# Reshaping an antibody interface against a horseshoe crab DPF motif protein

The target was cysteine-rich DPF motif domain-containing protein 1-like, isoform X1, from *Limulus polyphemus*, possibly just one domain of it. Its site spanned strands, loops and some helix, mixing lysine and arginine with aromatic and aliphatic side chains. All structures and outcomes here came from computation, not experimental measurement.

Target sequence: MEQATGDENNDENCCRKFTCYMCGMTETFHYFGKRPPFLKSILFLEDVYLAKDPFSPAGEGIFLLLGGHCSLCKNIVCQAEECSIYFSKRFCLSCAKDNSLQFPPELRKAIKMSST

Starting antibody Fv: VH: DVQLQESGPSLVKPSQTLSLTCSVTGDSIEFSSWSWIRKFPGNRLEYMGYVYNKEDKDYNPSLKSRISITRDTSKNQYYLDLNSVTTEDTATYYCANDDLDYWGQGTLVTVSA VL: DIVLTQSPATLSVTPGNSVSLSCRASQSVIHGVHWYQQKSHESPRLLIKFRAFLMSGIPSRFSGSGSGTDFTLSINSVETEDFGMYFCQQDSSLPFTFGGGTKLEIK

Co-folded model of the target and the binder:
């Protein structure tokens, strides 16, 4: 069992705090990995950050996707359209724009429309 | 700078368990997934599986229930156990990070009577 | 399982000439394949990620292309250090799989 932050000399516990590199959104995450507890027969192709839905009944296992790591730069990014796109794996919008021709036309439109 | 190094026996007898260690430096293994891959004589590569923690791991179906991948975060090491080996398990075994962009140098394991 | 078929199995080339290595998938590989080089007594080295993203430190004479099920690694003006094995790899579907490899050798 990992020791939580608190009264001890705690600097930061990055495993509990999700901060999006693109927008700065910060949330507590409750699961990081490929095998979320509510989808026992499903295995993600990459590690994902999940947060418990605060309105979910206790023990129901409803989780919200926060985001993941960009497959190119490895920065933590949230799933918001202005921060990342998902195409089999997650890409931050900065890396997606830099490599937009490598995505299908439908996603190229989204990449262009989602950012400045 | 992440570095991986395989260690373990180079010779294992049939029906025994092949056990290997991957030592990781330059990063903590606690916060990401770590993989084993093997290369057979004849240059065929096989992804064996990954471990993140006790509940978050997965294995290639071709290895059925013979395989176990575990970790020890206090030593910054993760491990491969392959049970009931045969000569067909003779291969060079590699450890690698989740994205398969950092690999150990590999260790040849020969299964022979 | 997605089967990756690489051709040719062996490709003999005179240094200075250009070559193309083929990787065909049994099903669509959504974001493309990754390409690895492995020289004798070395670990695989990632050259190209996601079909065409050239990794840092890899010479620009390497490039990737293709889509769907048909992918190509191109080496423009092969140099003597390029000889070795080349593998494609997919991670769009579990289990992850590798191609059988192409040996690039001096003619």
């Amino acid at each position: 069992m990992e020791q939580a932050t608190g009264d001890e000399n705690n600097d930061e516990n990055c495993c509990r705090k999700f901060t999006c590199y693109m927008c700065g959104m910060t949330e507590t995450f409750h699961y990081f990995g490929k095998r979320p507890p509510f989808l026992k027969s499903i295995l993600f192709l990459e590690d994902v950050y999940l947060a418990k839905d605060p309105f979910s009944p206790a023990g129901e296992g409803i989780f919200l996707l926060l985001g993941g790591h960009c497959s190119l730069c490895k920065n933590i990014v949230c799933q918001a359209e202005e921060c990342s796109i998902y195409f089999s794996k997650r890409f931050c919008l900065s890396c997606a724009k830099d490599n937009s021709l490598q995505f299908p036309p439908e996603l190229r439109k989204a990449i262009k429309m989602s950012s400045t | 700078d992440v570095q991986l190094q395989e260690s373990g026996p180079s010779l294992v007898k049939p029906s025994q368990t092949l056990s290997l260690t991957c030592s990781v430096t330059g990063d903590s293994i606690e916060f990401s997934s770590w993989s084993w891959i093997r290369k057979f004589p004849g240059n065929r590569l096989e992804y064996m599986g990954y471990v993140y923690n006790k509940e978050d791991k997965d294995y290639n179906p071709s290895l059925k229930s013979r395989i176990s991948i575990t970790r020890d975060t206090s030593k910054n090491q993760y491990y491969l156990d392959l049970n009931s080996v045969t000569t067909e398990d003779t291969a060079t075994y590699y450890c690698a990070n989740d994205d398969l962009d950092y690999w150990g140098q590999g260790t040849l394991v020969t299964v022979s009577a | 399982d997605i089967v990756l078929t690489q051709s040719p199995a062996t490709l003999s080339v005179t240094p200075g000439n250009s070559v193309s290595l083929s990787c065909r998938a049994s099903q669509s590989v959504i974001h493309g394949v990754h390409w690895y080089q492995q020289k004798s007594h070395e670990s695989p080295r990632l050259l190209i990620k996601f079909r065409a993203f050239l990794m840092s430190g890899i010479p620009s004479r390497f490039s990737g292309s293709g889509s769907g099920t048909d992918f190509t690694l191109s080496i423009n003006s092969v140099e003597t250090e390029d000889f070795g094995m080349y593998f494609c790899q997919q991670d769009s579907s579990l289990p992850f799989t590798f191609g059988g490899g192409t040996k690039l050798e001096i003619k």

Numbering runs sequentially along each chain. Antibody residues are marked VH or VL, and all others belong to the target. Each mutant was built on the running best and compared with it.

## 1. VH Glu30Thr and Asp58Phe

This mutant matched the starting design in predicted binding and was not kept. In CDR-H1, VH Thr30 met target Asp11, where the glutamate had no steady partner. In CDR-H2, VH Phe58 only grazed Arg35, giving up the aspartate's salt bridge to it and its packing against Leu43. New contacts elsewhere may have offset that loss.

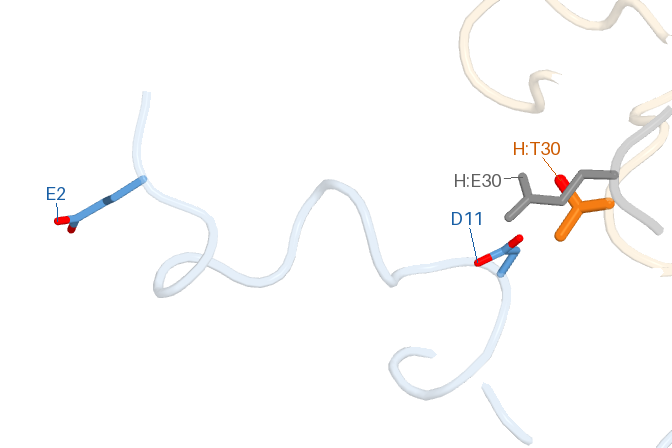
VH Glu30Thr near target Glu2 and Asp11, with the old side chain gray, the new one orange and target residues blue. In every panel, a dashed line is a polar contact in that particular model; the text follows the consensus of the predictions, so the two can differ.

## 2. VL Phe50Met

The swap gave a better predicted binder, which became the running best. In CDR-L2, the phenylalanine had lain against target Ser71, Leu72, Lys89 and Phe91. Methionine kept the latter two and reached Ser88, while the VL Ile30 backbone gained a hydrogen bond to that serine. A flexible hydrophobic chain may have fitted this patch more easily than a rigid ring.

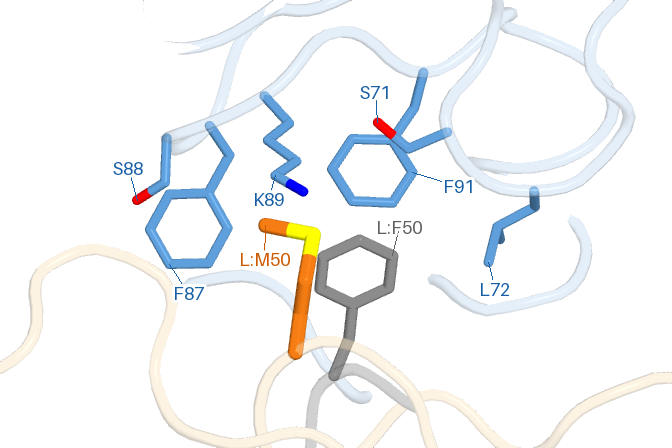
VL Phe50Met with target Ser71, Leu72, Phe87, Ser88, Lys89 and Phe91.

## 3. VH Ser32Val, Tyr52Glu and Asp101Asn

Predicted binding was essentially unchanged, so the running best stood. VH Glu52 exchanged the tyrosine's packing on target Phe32 for a salt bridge to Lys34, but sat near the like-charged Asp47. VH Asn101 lost the bridge to Lys74, and VH Val32 remained peripheral. Gains and losses plausibly cancelled.

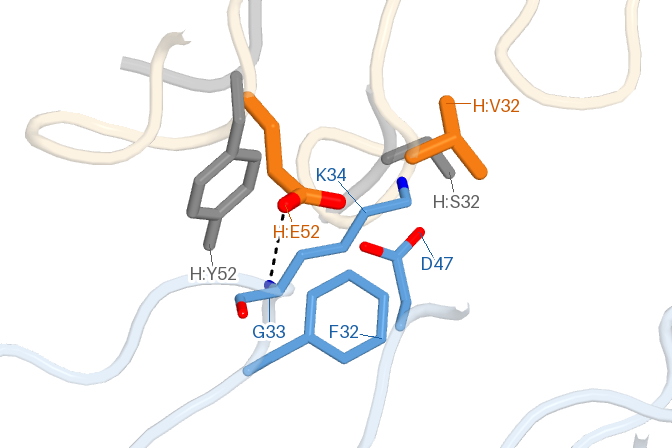
VH Tyr52Glu and Ser32Val with target Phe32, Gly33, Lys34 and Asp47.

## 4. VL Lys49Tyr

This framework swap made no real difference to predicted binding and was dropped. Tyrosine removed a positive charge near target Lys74 and hydrogen-bonded to Lys89. It also gave up the lysine's hydrogen bond to the Ser71 backbone, perhaps making it an even trade.

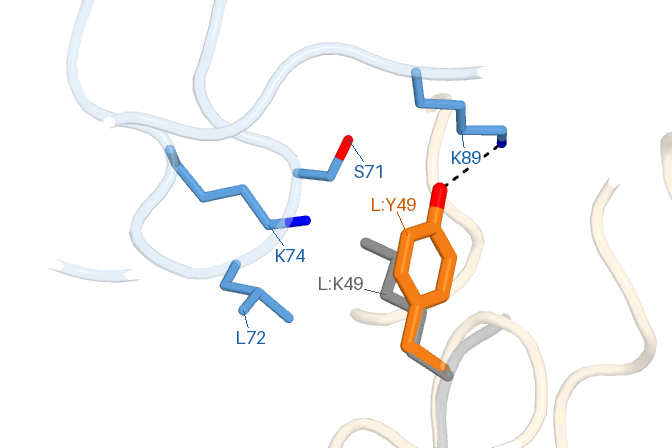
VL Lys49Tyr with target Ser71, Leu72, Lys74 and Lys89.

## 5. VH Asp98Gln

The mutant was neither a better nor a poorer predicted binder, and was set aside. In CDR-H3, the aspartate had paired with target Lys34 while lying close to Asp47. Glutamine simply rested against Lys34. Removing attraction and repulsion together cost nothing evident, suggesting that this position did not need a charge.

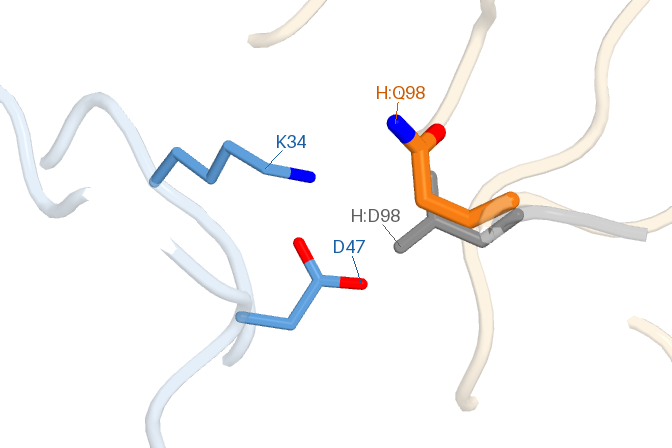
VH Asp98Gln with target Lys34 and Asp47.

## 6. VH Phe31Tyr, Tyr50Leu and Asp99Ile

These swaps produced a much poorer predicted binder and were discarded. No reliable complex emerged, so new contacts could not be read. Previously, VH Phe31 had packed against target Phe29, VH Tyr50 had brushed Lys34 and Arg35, and VH Asp99 had paired with Lys74. Replacing that acid with a hydrophobic group was a plausible cause, though untested alone.

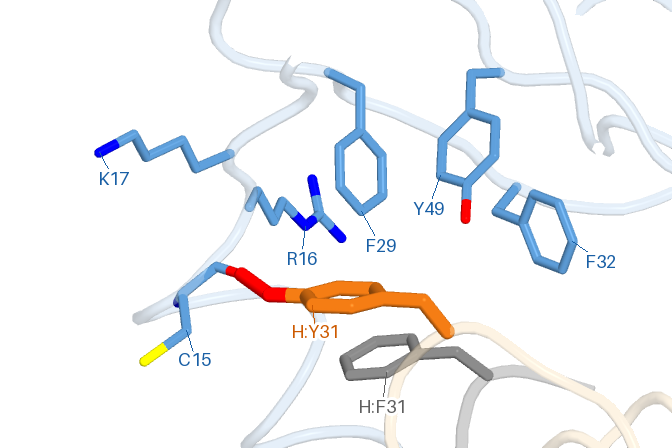
VH Phe31Tyr with target residues including Arg16, Phe29 and Phe32.

## 7. VH Asp101Asn and VL Leu94Pro

The pair was a poorer predicted binder and was rejected. Its placement on the target was uncertain. VH Asp101 had bridged to target Lys74, and VL Leu94 in CDR-L3 had covered Leu43. Since mutant 3 tolerated VH Asp101Asn, suspicion fell on the proline, which shortens the side chain and constrains the backbone, although the accompanying swaps differed.

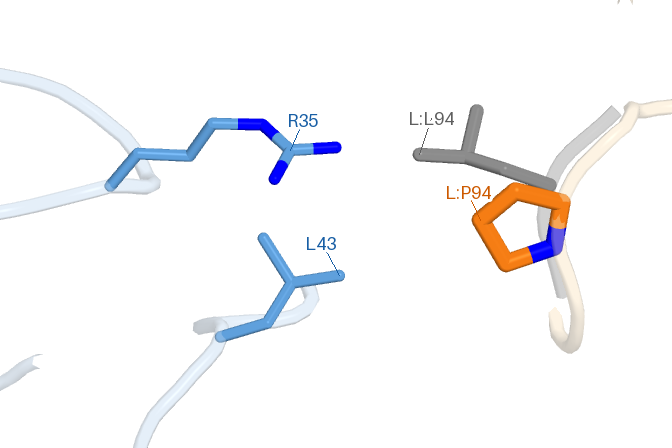
VL Leu94Pro, laid onto the earlier design's pose, with target Arg35 and Leu43.

## 8. VL Phe53Ile and Asp91Glu

A far poorer predicted binder resulted, and neither swap was kept. The complex could not be modelled with confidence. VL Phe53 had spread across target Leu72, Phe91, Asn99, Gln102 and Phe103, while VL Asp91 had paired with Lys89. Isoleucine lacks the broad ring and glutamate moves the charge outward, so either could have spoiled the fit.

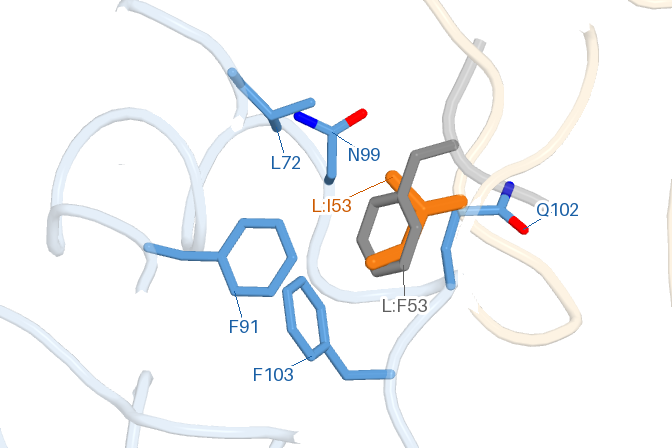
VL Phe53Ile with target Leu72, Phe91, Asn99, Gln102 and Phe103.

## 9. VH Tyr52Leu, VL Phe53Tyr and VL Met55Val

This combination was a poorer predicted binder, leaving the running best in place. VH Leu52 kept contact with target Phe32 and added Gly33, while VL Val55 lost a marginal touch on Leu72. VL Tyr53 no longer reached Phe91 or Phe103. Its hydroxyl may have suited that aromatic patch badly, though the swap was not isolated.

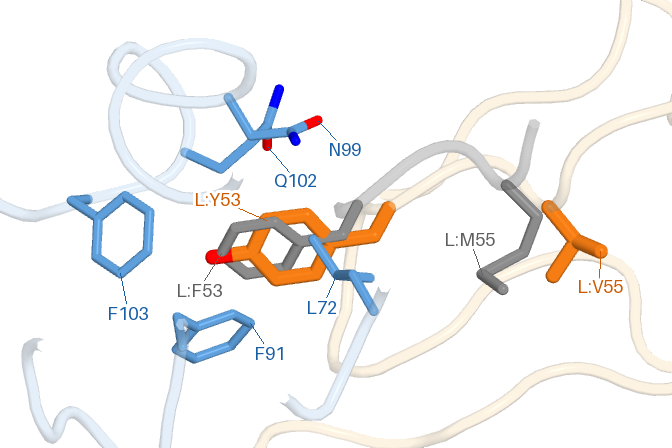
VL Phe53Tyr and Met55Val with target Leu72, Phe91, Asn99, Gln102 and Phe103.

## 10. VH Ser33Arg and Asp58Pro

The mutant was a much poorer predicted binder and went no further. It had no dependable binding mode. VH Ser33 had sat lightly against target Lys34 and Asp47, where arginine could bring crowding and charge repulsion. Proline removed the acid that paired with Arg35. Mutant 1 had tolerated that loss, which pointed to the arginine or to backbone strain.

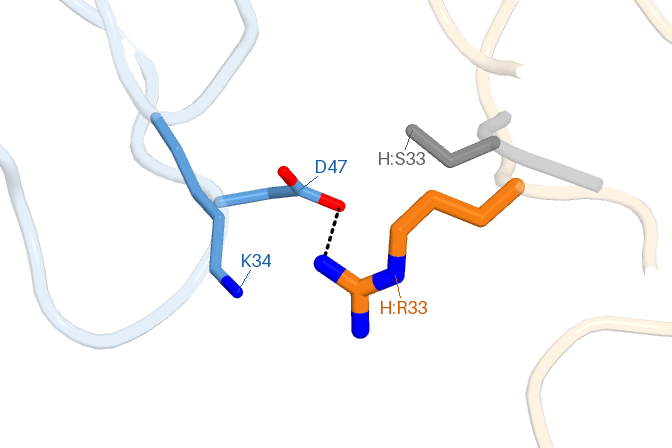
VH Ser33Arg with target Lys34 and Asp47.

## 11. VH Asp56Tyr

This single swap made a far poorer predicted binder and was abandoned. The CDR-H2 aspartate had hydrogen-bonded to target Tyr31 and the Lys34 backbone while resting against Arg35. With tyrosine, no convincing complex formed in the model. A bulky ring probably could not replace a compact hydrogen-bond acceptor in this basic loop.

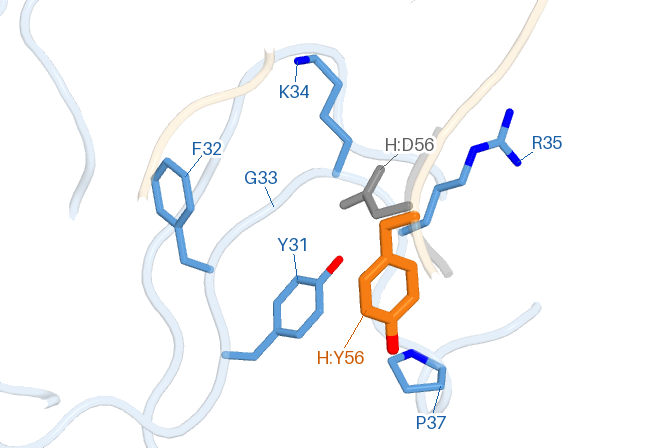
VH Asp56Tyr, laid onto the earlier design's pose, with target residues including Tyr31, Lys34 and Arg35.

## 12. VH Ser33Pro and Lys57Asp

Together these gave a poorer predicted binder, and the running best remained. The mutant's docking was uncertain, and both original residues had made only light contacts: VH Ser33 with target Lys34 and Asp47, and VH Lys57 with Arg35. Proline lacks both serine's hydroxyl and its backbone NH, which may have mattered beside Asp47, but the charge reversal could also have contributed.

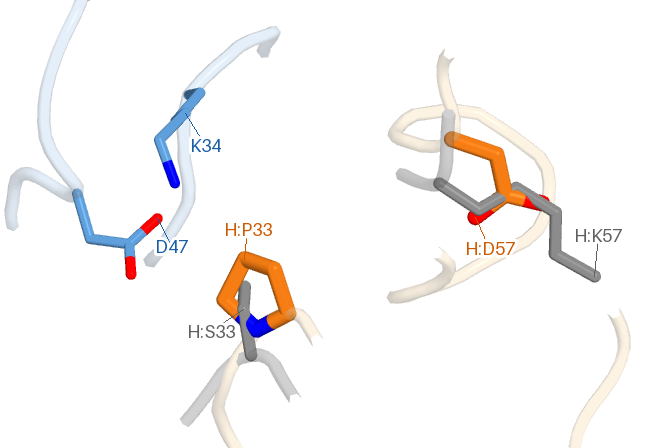
VH Ser33Pro and Lys57Asp with target Lys34 and Asp47.

## 13. VL Ala52Glu

Glutamate here yielded a much poorer predicted binder and was not retained. The CDR-L2 alanine had only skimmed target Gln102, and the mutant could not be placed reliably. So slight a contact did not explain the drop, though added bulk or charge might have disturbed the loop.

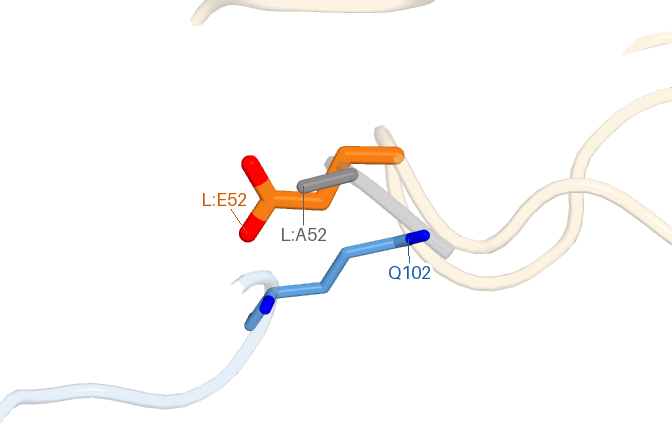
VL Ala52Glu with target Gln102.

## 14. VL His31Asn

Predicted binding stayed about level, and the histidine was kept. In CDR-L1, it had touched target Leu45, Ser88 and Lys89 and hydrogen-bonded to the Ser88 backbone. Asparagine retained only the packing against Ser88, suggesting that the other contacts were dispensable or compensated elsewhere.

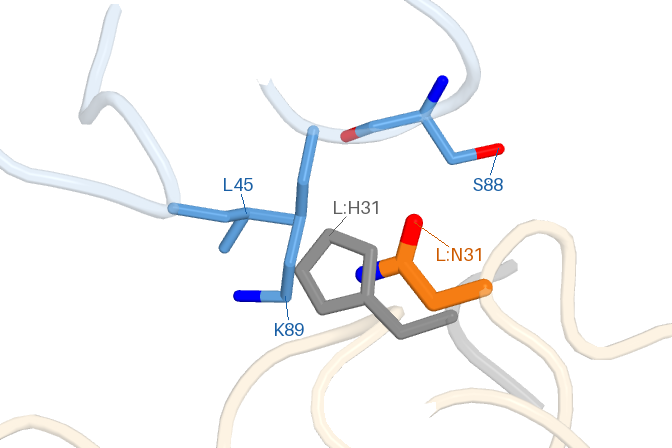
VL His31Asn with target Leu45, Ser88 and Lys89.

## 15. VH Phe31Arg, Lys54Pro and Asp98Ser

This mutant was a better predicted binder and took over as the running best. VH Arg31 traded packing on target Phe29 for a hydrogen bond from its backbone to His69. VH Ser98 replaced the salt bridge to Lys34 with a hydrogen bond, avoiding the like charge of Asp47. VH position 54 had no steady contact before or after. Since neutralizing VH Asp98 had not helped in mutant 5, charge relief alone seemed insufficient, and no single swap could be credited.

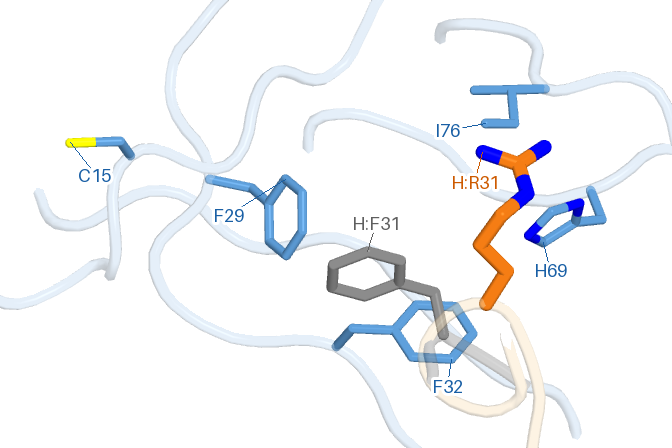
VH Phe31Arg with target residues including Phe29, Phe32 and His69.

## 16. VH Glu30Thr and VL Gly32Leu

The two swaps made a better predicted binder, and both were carried forward. VH Thr30 gave up a salt bridge that the glutamate had by then formed with target Arg16, and just brushed Phe32. VL Leu32 packed against Leu45, which glycine had not reached, while VL His31 and Met50 gained contact with Phe87. VH Glu30Thr had brought no gain in mutant 1, so the added hydrophobic packing was the likelier, though unproven, explanation.

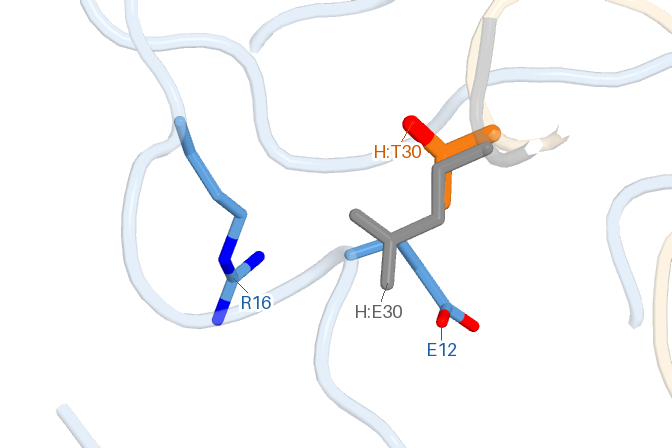
VH Glu30Thr with target Glu12 and Arg16.

## The resulting design

Mutant 16 was the overall best, a far better predicted binder than the start, with a confidently modelled interface. It carried VH Glu30Thr, Phe31Arg, Lys54Pro and Asp98Ser, plus VL Gly32Leu and Phe50Met.

Final Fv: VH: DVQLQESGPSLVKPSQTLSLTCSVTGDSITRSSWSWIRKFPGNRLEYMGYVYNPEDKDYNPSLKSRISITRDTSKNQYYLDLNSVTTEDTATYYCANSDLDYWGQGTLVTVSA VL: DIVLTQSPATLSVTPGNSVSLSCRASQSVIHLVHWYQQKSHESPRLLIKMRAFLMSGIPSRFSGSGSGTDFTLSINSVETEDFGMYFCQQDSSLPFTFGGGTKLEIK

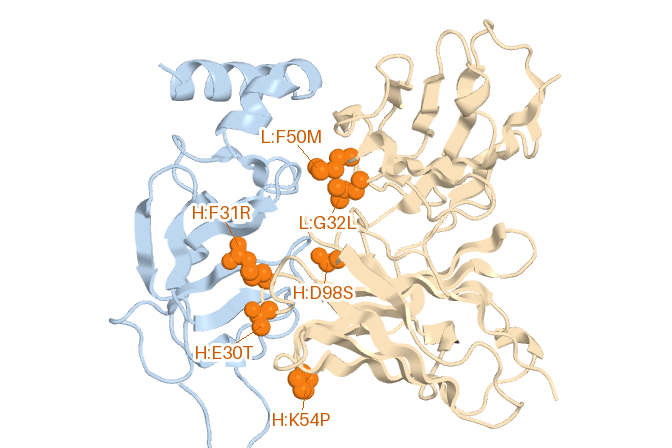
The whole final complex, with the target pale blue, the binder pale orange and side chains that differ from the start as orange spheres.

## What this target wants from a binder

The predictions favored acids facing the target's basic residues. The clearest case was VH Asp56, hydrogen-bonding to Tyr31 and the Lys34–Arg35 backbone. VH Asp99 and VL Asp91 supplied salt bridges to Lys74 and Lys89, while the bridges from VH Asp58 and Asp101 appeared more negotiable. Near the mixed charges of Lys34 and Asp47, small polar residues worked well, as with VH Ser33 and Ser98.

On the light chain, the models favored hydrophobic cover: flexible VL Met50 against Phe87, Lys89 and Phe91, the ring of VL Phe53 across Leu72, Phe91 and Phe103, and VL Leu32 and Leu94 on Leu45 and Leu43.

The clearest swaps to avoid were VH Asp56Tyr and VL Ala52Glu, each sharply unfavorable alone. With less certainty, because they came in combinations, the predictions also argued against arginine or proline at VH 33, proline at VL 94, and replacing VH Asp99, VL Asp91 or VL Phe53.